Researcher: The target is a putative LuxR family transcriptional regulator from Streptomyces: MGALTDTEHIVAGHVASGHSNPEIAARMYISRRTVGSHVSNILQKLGMTSRVELAAEVIRRRGLDEPPPPD

The starting design is a nanobody: EVQLVESGGGLVQPGRSLTLSCAASGFTFVYKDVGWYRQAPGKQRELVAAIILVDLKYADSVKGRFTISRDNAKNSIYLQMNSLRPEDTALYYCAKWYYREDGRYDESTVQYWGQGTQVTVSS

In silico complex, binder last:
């Protein structure tokens, strides 16, 4: 399983924000088919089967490398 | 050790452009909430632009002139500043907010600050 490309990171962030493939396509100025290919490749690279799993992983990574919060 | 290092500031004439950069070490910018603040002499520090996951936010005073972006491969964010005005003169700070489930990203929730880079717009 390879690392995500920069474009794939952007698409994954949109998925975690709840954006549909048409919304992602409009915001990134690419085709809906290209967005679908990115989502499929991301899921395959991460060993996941759903957009819900992908969204959860992005949320987990948002907390990665964080020091303990202050009191 | 976490560091945010800004660069790209300088003295420019009104109407010109500058690009500010902020490189992070000790953590990754990918999926983080990050942005730019500025502080003019004698004024409160104010938010200029932010990336909240994938959403871009701008102060009204800079909309249409400034563009924030993120390059995850270089672990950096940028502020493209076009059509600069004397009122844009300030010390510009890179900032990273704490991850919070409540989604707050005001100044009180900034986790890391850069040292700042000076932008001066003057004839």
């Amino acid at each position: 399983m390879g690392a995500l490309t920069d474009t794939e990171h952007i698409v994954a962030g949109h998925v975690a924000s709840g954006h549909s493939n048409p919304e992602i396509a409009a915001r990134m100025y690419i085709s809906r088919r290209t967005v679908g290919s990115h989502v499929s490749n991301i899921l395959q690279k991460l060993g996941m089967t759903s957009r819900v799993e992908l969204a959860a992983e992005v949320i987990r990574r948002r907390g990665l490398d964080e020091p303990p919060p202050p009191d | 050790e976490v560091q945010l290092v800004e660069s790209g500031g300088g003295l420019v004439q009104p109407g010109r452009s500058l690009t500010l950069s902020c490189a992070a070490s000790g953590f990754t910018f990918v999926y983080k909430d990050v942005g730019w603040y500025r502080q003019a002499p004698g004024k409160q520090r104010e938010l200029v632009a932010a990336i909240i996951l994938v959403d871009l936010k701008y102060a009204d005073s800079v909309k249409g002139r400034f563009t924030i972006s993120r390059d995850n491969a270089k672990n950096s964010i940028y502020l493209q500043m076009n059509s600069l005005r004397p009122e844009d003169t300030a010390l510009y700070y890179c900032a990273k907010w704490y991850y919070r489930e409540d989604g707050r990203y005001d100044e009180s929730t900034v986790q890391y600050w850069g040292q700042g880079t000076q932008v001066t717009v003057s004839s």

How does it sit?

Modeller: Every structure and change in binding here is computed rather than measured. Numbering is sequential along each chain, not by an antibody scheme.

In the binder's CDR1, Tyr31 lies against target His9, Ala12, Gly13, Val58 and Arg61, while Asp33 forms a salt bridge with target Arg62. Binder Lys32, Leu53 and, from CDR3, Tyr99 also gather around that arginine. In CDR2, Val54 rests on target Gly13 and His14, and Asp55 pairs with target Arg27.

Researcher: Briefly, what does Tyr31→Arg in the binder do to binding?

Modeller: It is predicted to impair it severely. Tyrosine covers a partly nonpolar helical patch and hydrogen-bonds to target His9, whereas the mutant cannot be placed reliably. A positive charge is probably unwelcome beside target Arg61 and Arg62.

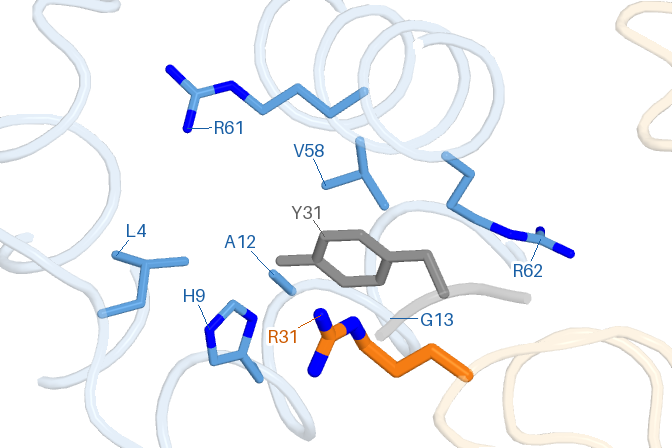
Tyr31→Arg, with the old side chain gray, the new one orange, and target residues including His9, Arg61 and Arg62 blue. Here and below, any dashes link polar atoms that lie close in one sampled model; the discussion ignores those that don't recur across predictions.

Researcher: Does Tyr99→Gly raise, lower or preserve binding?

Modeller: It roughly preserves predicted binding, and the starting design stays. Packing against target Arg62 goes, but glycine makes a backbone hydrogen bond to target Glu66, and binder Tyr98 reaches target Pro69. These gains may offset the lost ring.

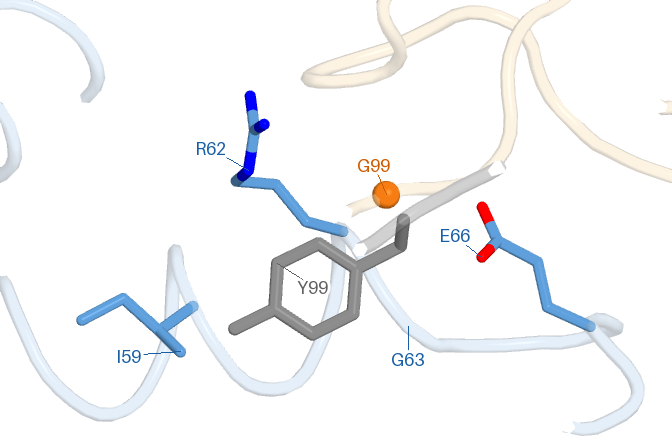
Tyr99→Gly beside target Ile59, Arg62 and Glu66.

Researcher: Is the Asp33→Glu mutant affinity-enhancing, affinity-reducing or neutral?

Modeller: Strongly affinity-reducing, by prediction. Aspartate pairs with target Arg62, but with glutamate no dependable binding arrangement emerges. The charge is unchanged, which suggests that the extra methylene is the problem.

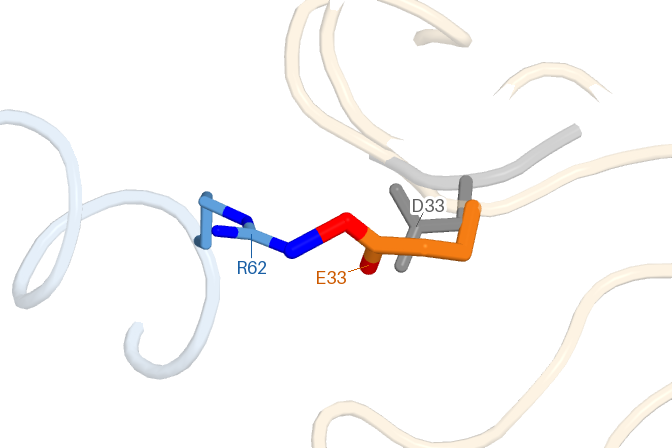
Asp33→Glu with target Arg62.

Researcher: What is expected of Tyr99→Val relative to the running best?

Modeller: Binding is likely improved, and this becomes the running best. Valine keeps the contact with target Arg62 and adds Glu66. Binder Lys32 now forms a salt bridge with that glutamate, while binder Tyr98 and Arg100 meet target Pro69. A compact side chain seems to let this target loop settle against the nanobody.

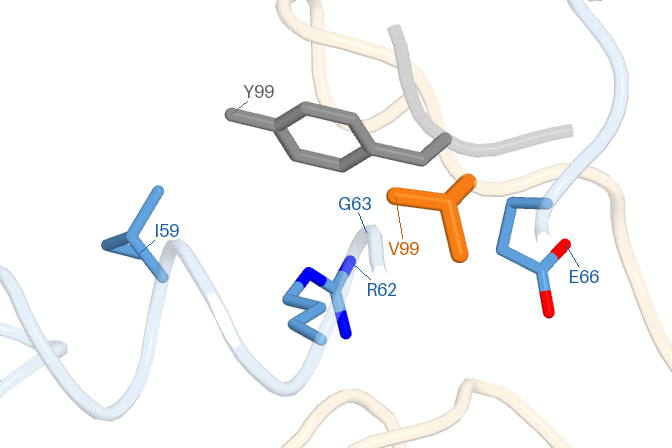
Tyr99→Val beside target Ile59, Arg62 and Glu66.

Researcher: Briefly, Tyr31→Trp and binding?

Modeller: No appreciable effect is predicted, so tyrosine stays. Tryptophan covers much the same target patch, adds Leu4 and Ala12, and hydrogen-bonds to the His9 backbone. It keeps the backbone hydrogen bond to target Arg62 but no longer packs against it. Either aromatic appears to fit.

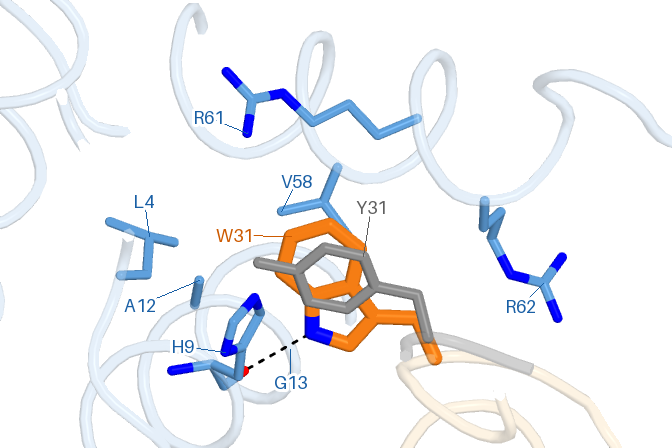
Tyr31→Trp among target Leu4, His9, Ala12, Val58 and Arg62.

Researcher: Would Val54→Ser raise, lower or preserve binding?

Modeller: It raises predicted binding and is carried forward with Val99. Serine retains valine's contacts with target Gly13 and His14, and also touches Ile10 and hydrogen-bonds to its backbone. Nearby, binder Leu53 gains target Ala16, and binder Asp55 gains packing and a hydrogen bond with target His19. A small hydroxyl side chain may seat CDR2 more snugly on the helix.

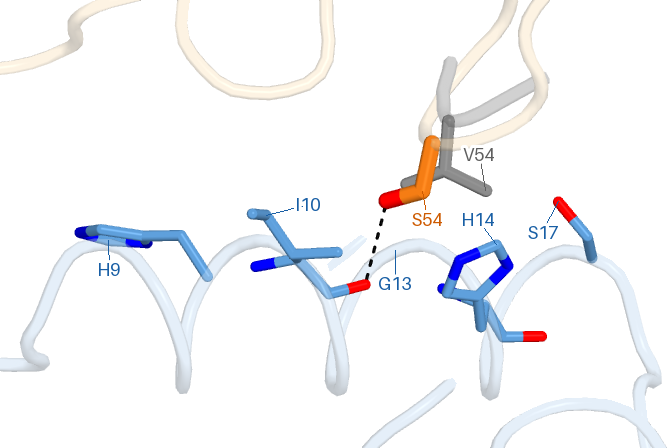
Val54→Ser beside target Ile10, Gly13 and His14.

Researcher: How would you classify Asp33→Glu on this updated design?

Modeller: Affinity-reducing in the prediction, though less drastically than before. Glutamate keeps the salt bridge to target Arg62, and binder Tyr105 gains a hydrogen bond to it. However, that arginine loses its backbone hydrogen bond with binder Tyr31 and its packing with binder Leu53. The longer acid apparently holds the pair at the neighbours' expense.

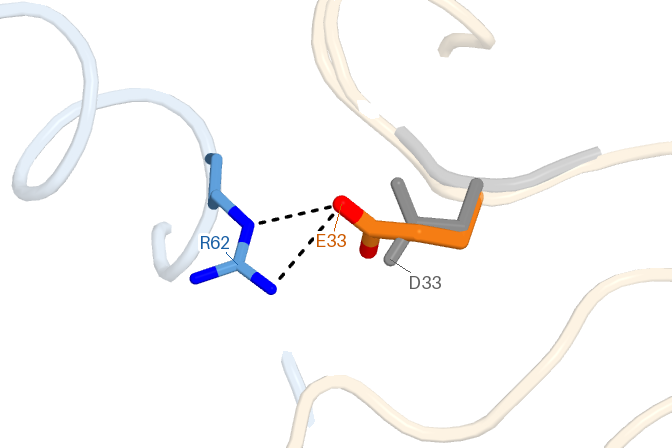
Asp33→Glu and target Arg62.

Researcher: What is the expected outcome of Val99→Gly against the running best?

Modeller: Binding is likely much impaired. A backbone hydrogen bond to target Glu66 replaces packing on Arg62 and Glu66. The binder also loses Lys32's salt bridge, Tyr31's backbone hydrogen bond and Arg100's contact with target Pro69. Glycine matches tyrosine in the starting design, but here it gives up a network that valine seems to support.

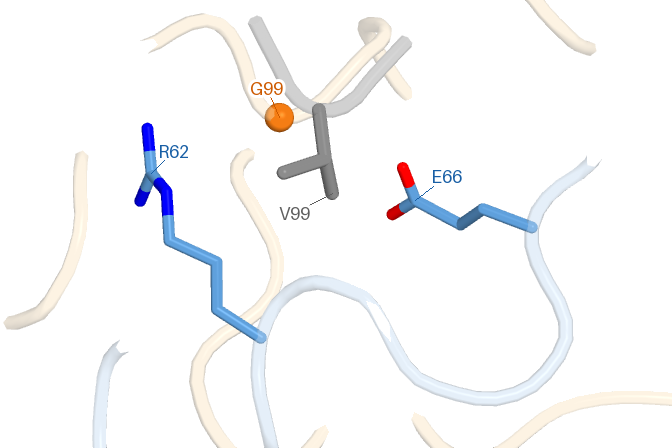
Val99→Gly with target Arg62 and Glu66.

Researcher: In short, how does Tyr98→Leu affect binding?

Modeller: It impairs modelled binding. This CDR3 tyrosine lies against target Pro69 and Pro70, whereas leucine only grazes Glu66. Binder Lys32 loses its salt bridge, and binder Arg100 its proline contact. Aromatic rings stack well on prolines, which may be what steadies this target loop.

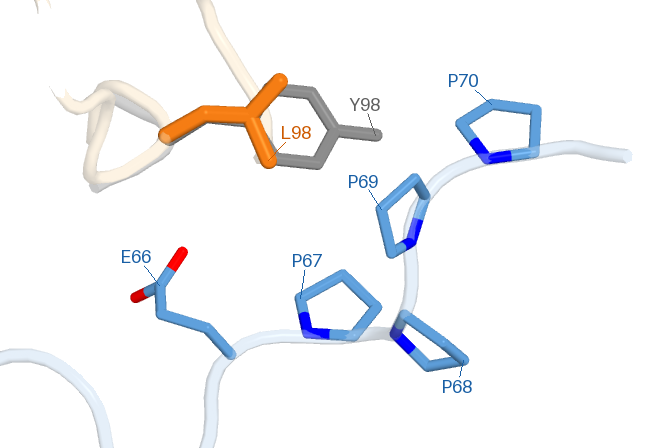
Tyr98→Leu alongside target Glu66 through Pro70.

Researcher: Does Asp33→Ser raise, lower or preserve binding?

Modeller: It sharply lowers predicted binding. The salt bridge to target Arg62 disappears, and serine finds no lasting partner. Binder Asn72 picks up target Asp6 and His9, but CDR2 loses packing on target Ala16 and Ile10 and the hydrogen bond to His19. The charge pair may help position the whole nanobody.

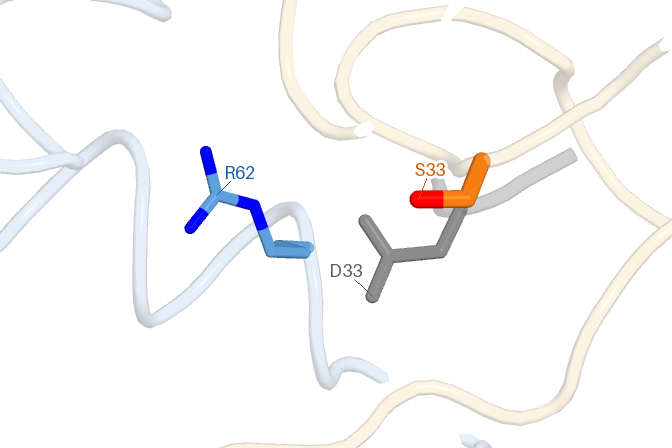
Asp33→Ser with target Arg62.

Researcher: Classify Tyr31→Asp: affinity-enhancing, affinity-reducing or neutral?

Modeller: It is computed to be strongly affinity-reducing. Tyrosine's broad contact gives way to a complex too uncertain to interpret. Although target Arg61 and Arg62 are close, a short acid presumably cannot replace a ring lying over target Ala12 and Val58.

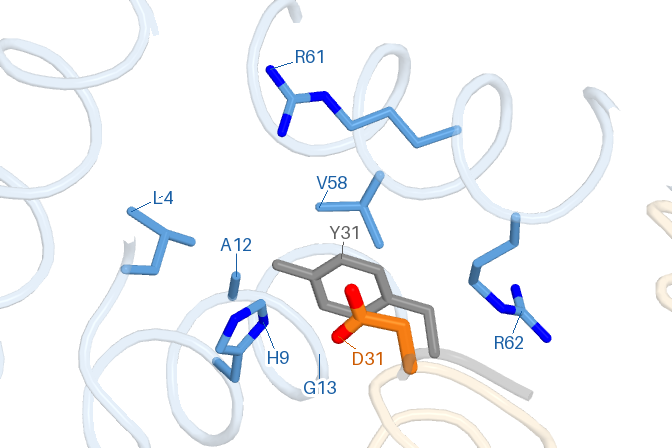
Tyr31→Asp among target His9, Ala12, Val58, Arg61 and Arg62.

Researcher: How should Ser54→Thr compare with the running best?

Modeller: Binding is expected to be far weaker. Threonine still touches target Gly13 and His14, but leaves Ile10 and hydrogen-bonds to Ser17 instead. Its binder neighbours lose target Ala16 and His19. Threonine branches at the beta carbon, as valine does, and that bulk may prevent the seating serine allows.

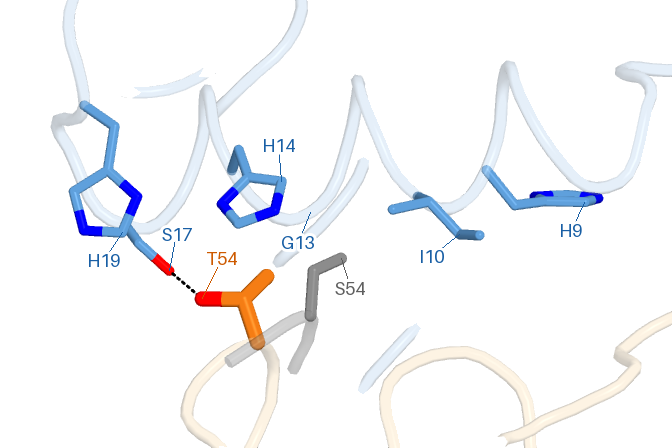
Ser54→Thr beside target Ile10, Gly13, His14 and Ser17.

Researcher: Briefly, Val99→Trp and binding?

Modeller: It greatly impairs predicted binding. Tryptophan still contacts target Arg62 and Glu66, but binder Tyr31 loses its backbone hydrogen bond and binder Arg100 leaves target Pro69. Together with the tyrosine and glycine results, this suggests that the position suits some packing but little bulk.

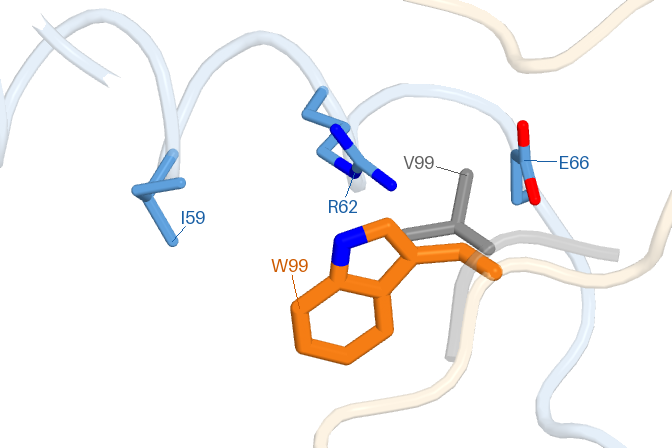
Val99→Trp beside target Ile59, Arg62 and Glu66.

Researcher: Is binding raised, lowered or preserved by Arg100→Asn?

Modeller: About preserved, according to the prediction, and arginine stays. Its contact with target Pro69 goes, and asparagine merely brushes target Arg62. That proline contact therefore seems to contribute little on its own.

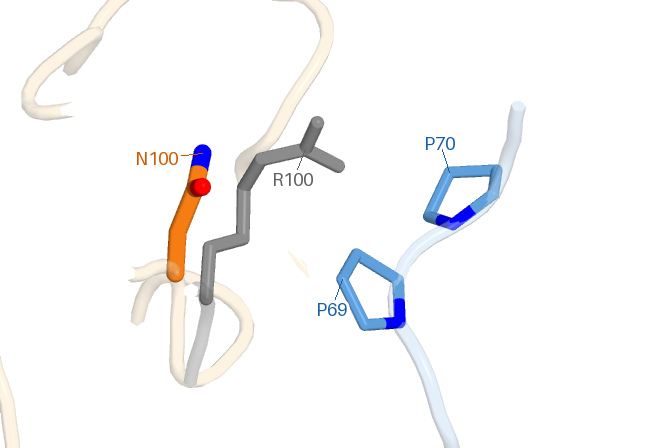
Arg100→Asn with target Pro69 and Pro70.

Researcher: How does the Asp55→Gln mutant classify for affinity?

Modeller: As strongly affinity-reducing in the model. Aspartate has a salt bridge to target Arg27 and a hydrogen bond to His19. Glutamine makes neither, simply resting against target Ser17 and His19. Binder Leu53 gains a backbone hydrogen bond to that serine, apparently too little to repay the lost charge pair.

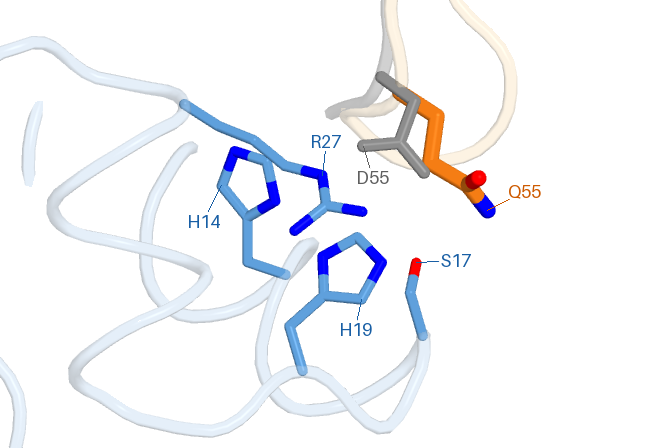
Asp55→Gln near target Ser17, His19 and Arg27.

Researcher: What do you expect from Asp55→Glu relative to the running best?

Modeller: Binding is likely impaired. Glutamate keeps both the salt bridge and the hydrogen bond, its packing shifts from target His19 to Arg27, and binder Leu53 gains target Gly13. These contacts do not clearly explain the decline, though a longer, more flexible side chain may cost more to hold still.

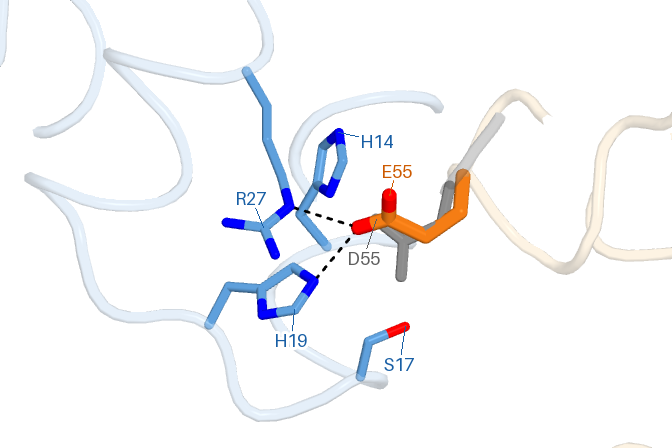
Asp55→Glu near target His14, His19 and Arg27.

Researcher: In brief, what does Leu53→Ile do to binding?

Modeller: It improves predicted binding and becomes the running best. Isoleucine stays against target Arg62 while trading Ala16 for Gly13. Its branching may fit better over the helix where glycine leaves room, although the contact swap alone does not establish why.

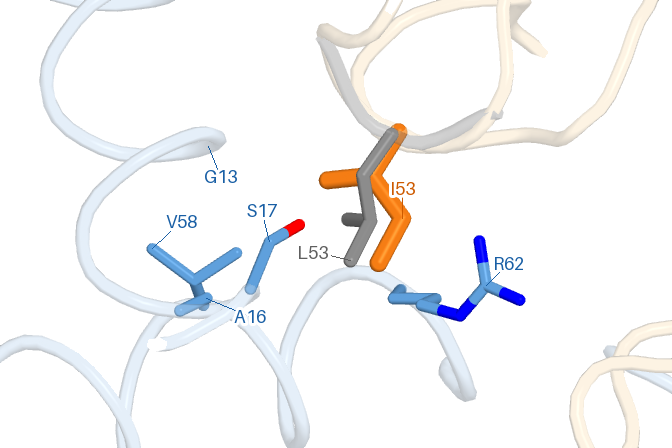
Leu53→Ile among target Gly13, Ala16 and Arg62.

Researcher: Which design is best overall?

Modeller: The one with the substitutions Leu53→Ile + Val54→Ser + Tyr99→Val, which is predicted to bind far better than the start and has a confidently modelled interface. Its sequence is: EVQLVESGGGLVQPGRSLTLSCAASGFTFVYKDVGWYRQAPGKQRELVAAIIISDLKYADSVKGRFTISRDNAKNSIYLQMNSLRPEDTALYYCAKWYVREDGRYDESTVQYWGQGTQVTVSS

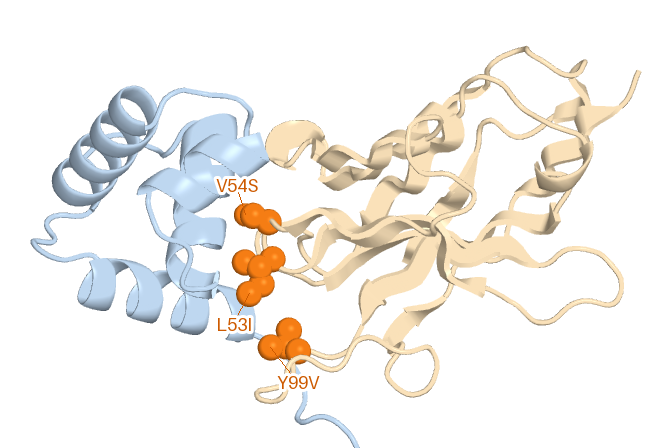
The whole final complex, with the target pale blue, the binder pale orange, and binder side chains Ile53, Ser54 and Val99 as orange spheres.

Researcher: What does this target want from a binder?

Modeller: The predictions favor an aromatic at binder position 31, tyrosine or tryptophan, over target His9, Val58 and Arg61. They also favor short acids facing the target's arginines: Asp33 for target Arg62, and Asp55 for target Arg27 and His19. Length matters as well as charge, since glutamate falls short at both positions.

Along the target helix around Gly13, the preferred binder residues are isoleucine at 53 and a small, unbranched serine at 54, able to hydrogen-bond to the target backbone. Toward the target loop from Glu66 to Pro70, they are a compact valine at 99 and a tyrosine at 98 lying on the prolines, with binder Lys32 and Lys96 pairing with target Glu66. Binder position 100 looks more forgiving.

The predictions argue against charged replacements at 31, neutral or longer replacements for either aspartate, beta branching at 54, leucine at 98, and either glycine or a large aromatic at 99.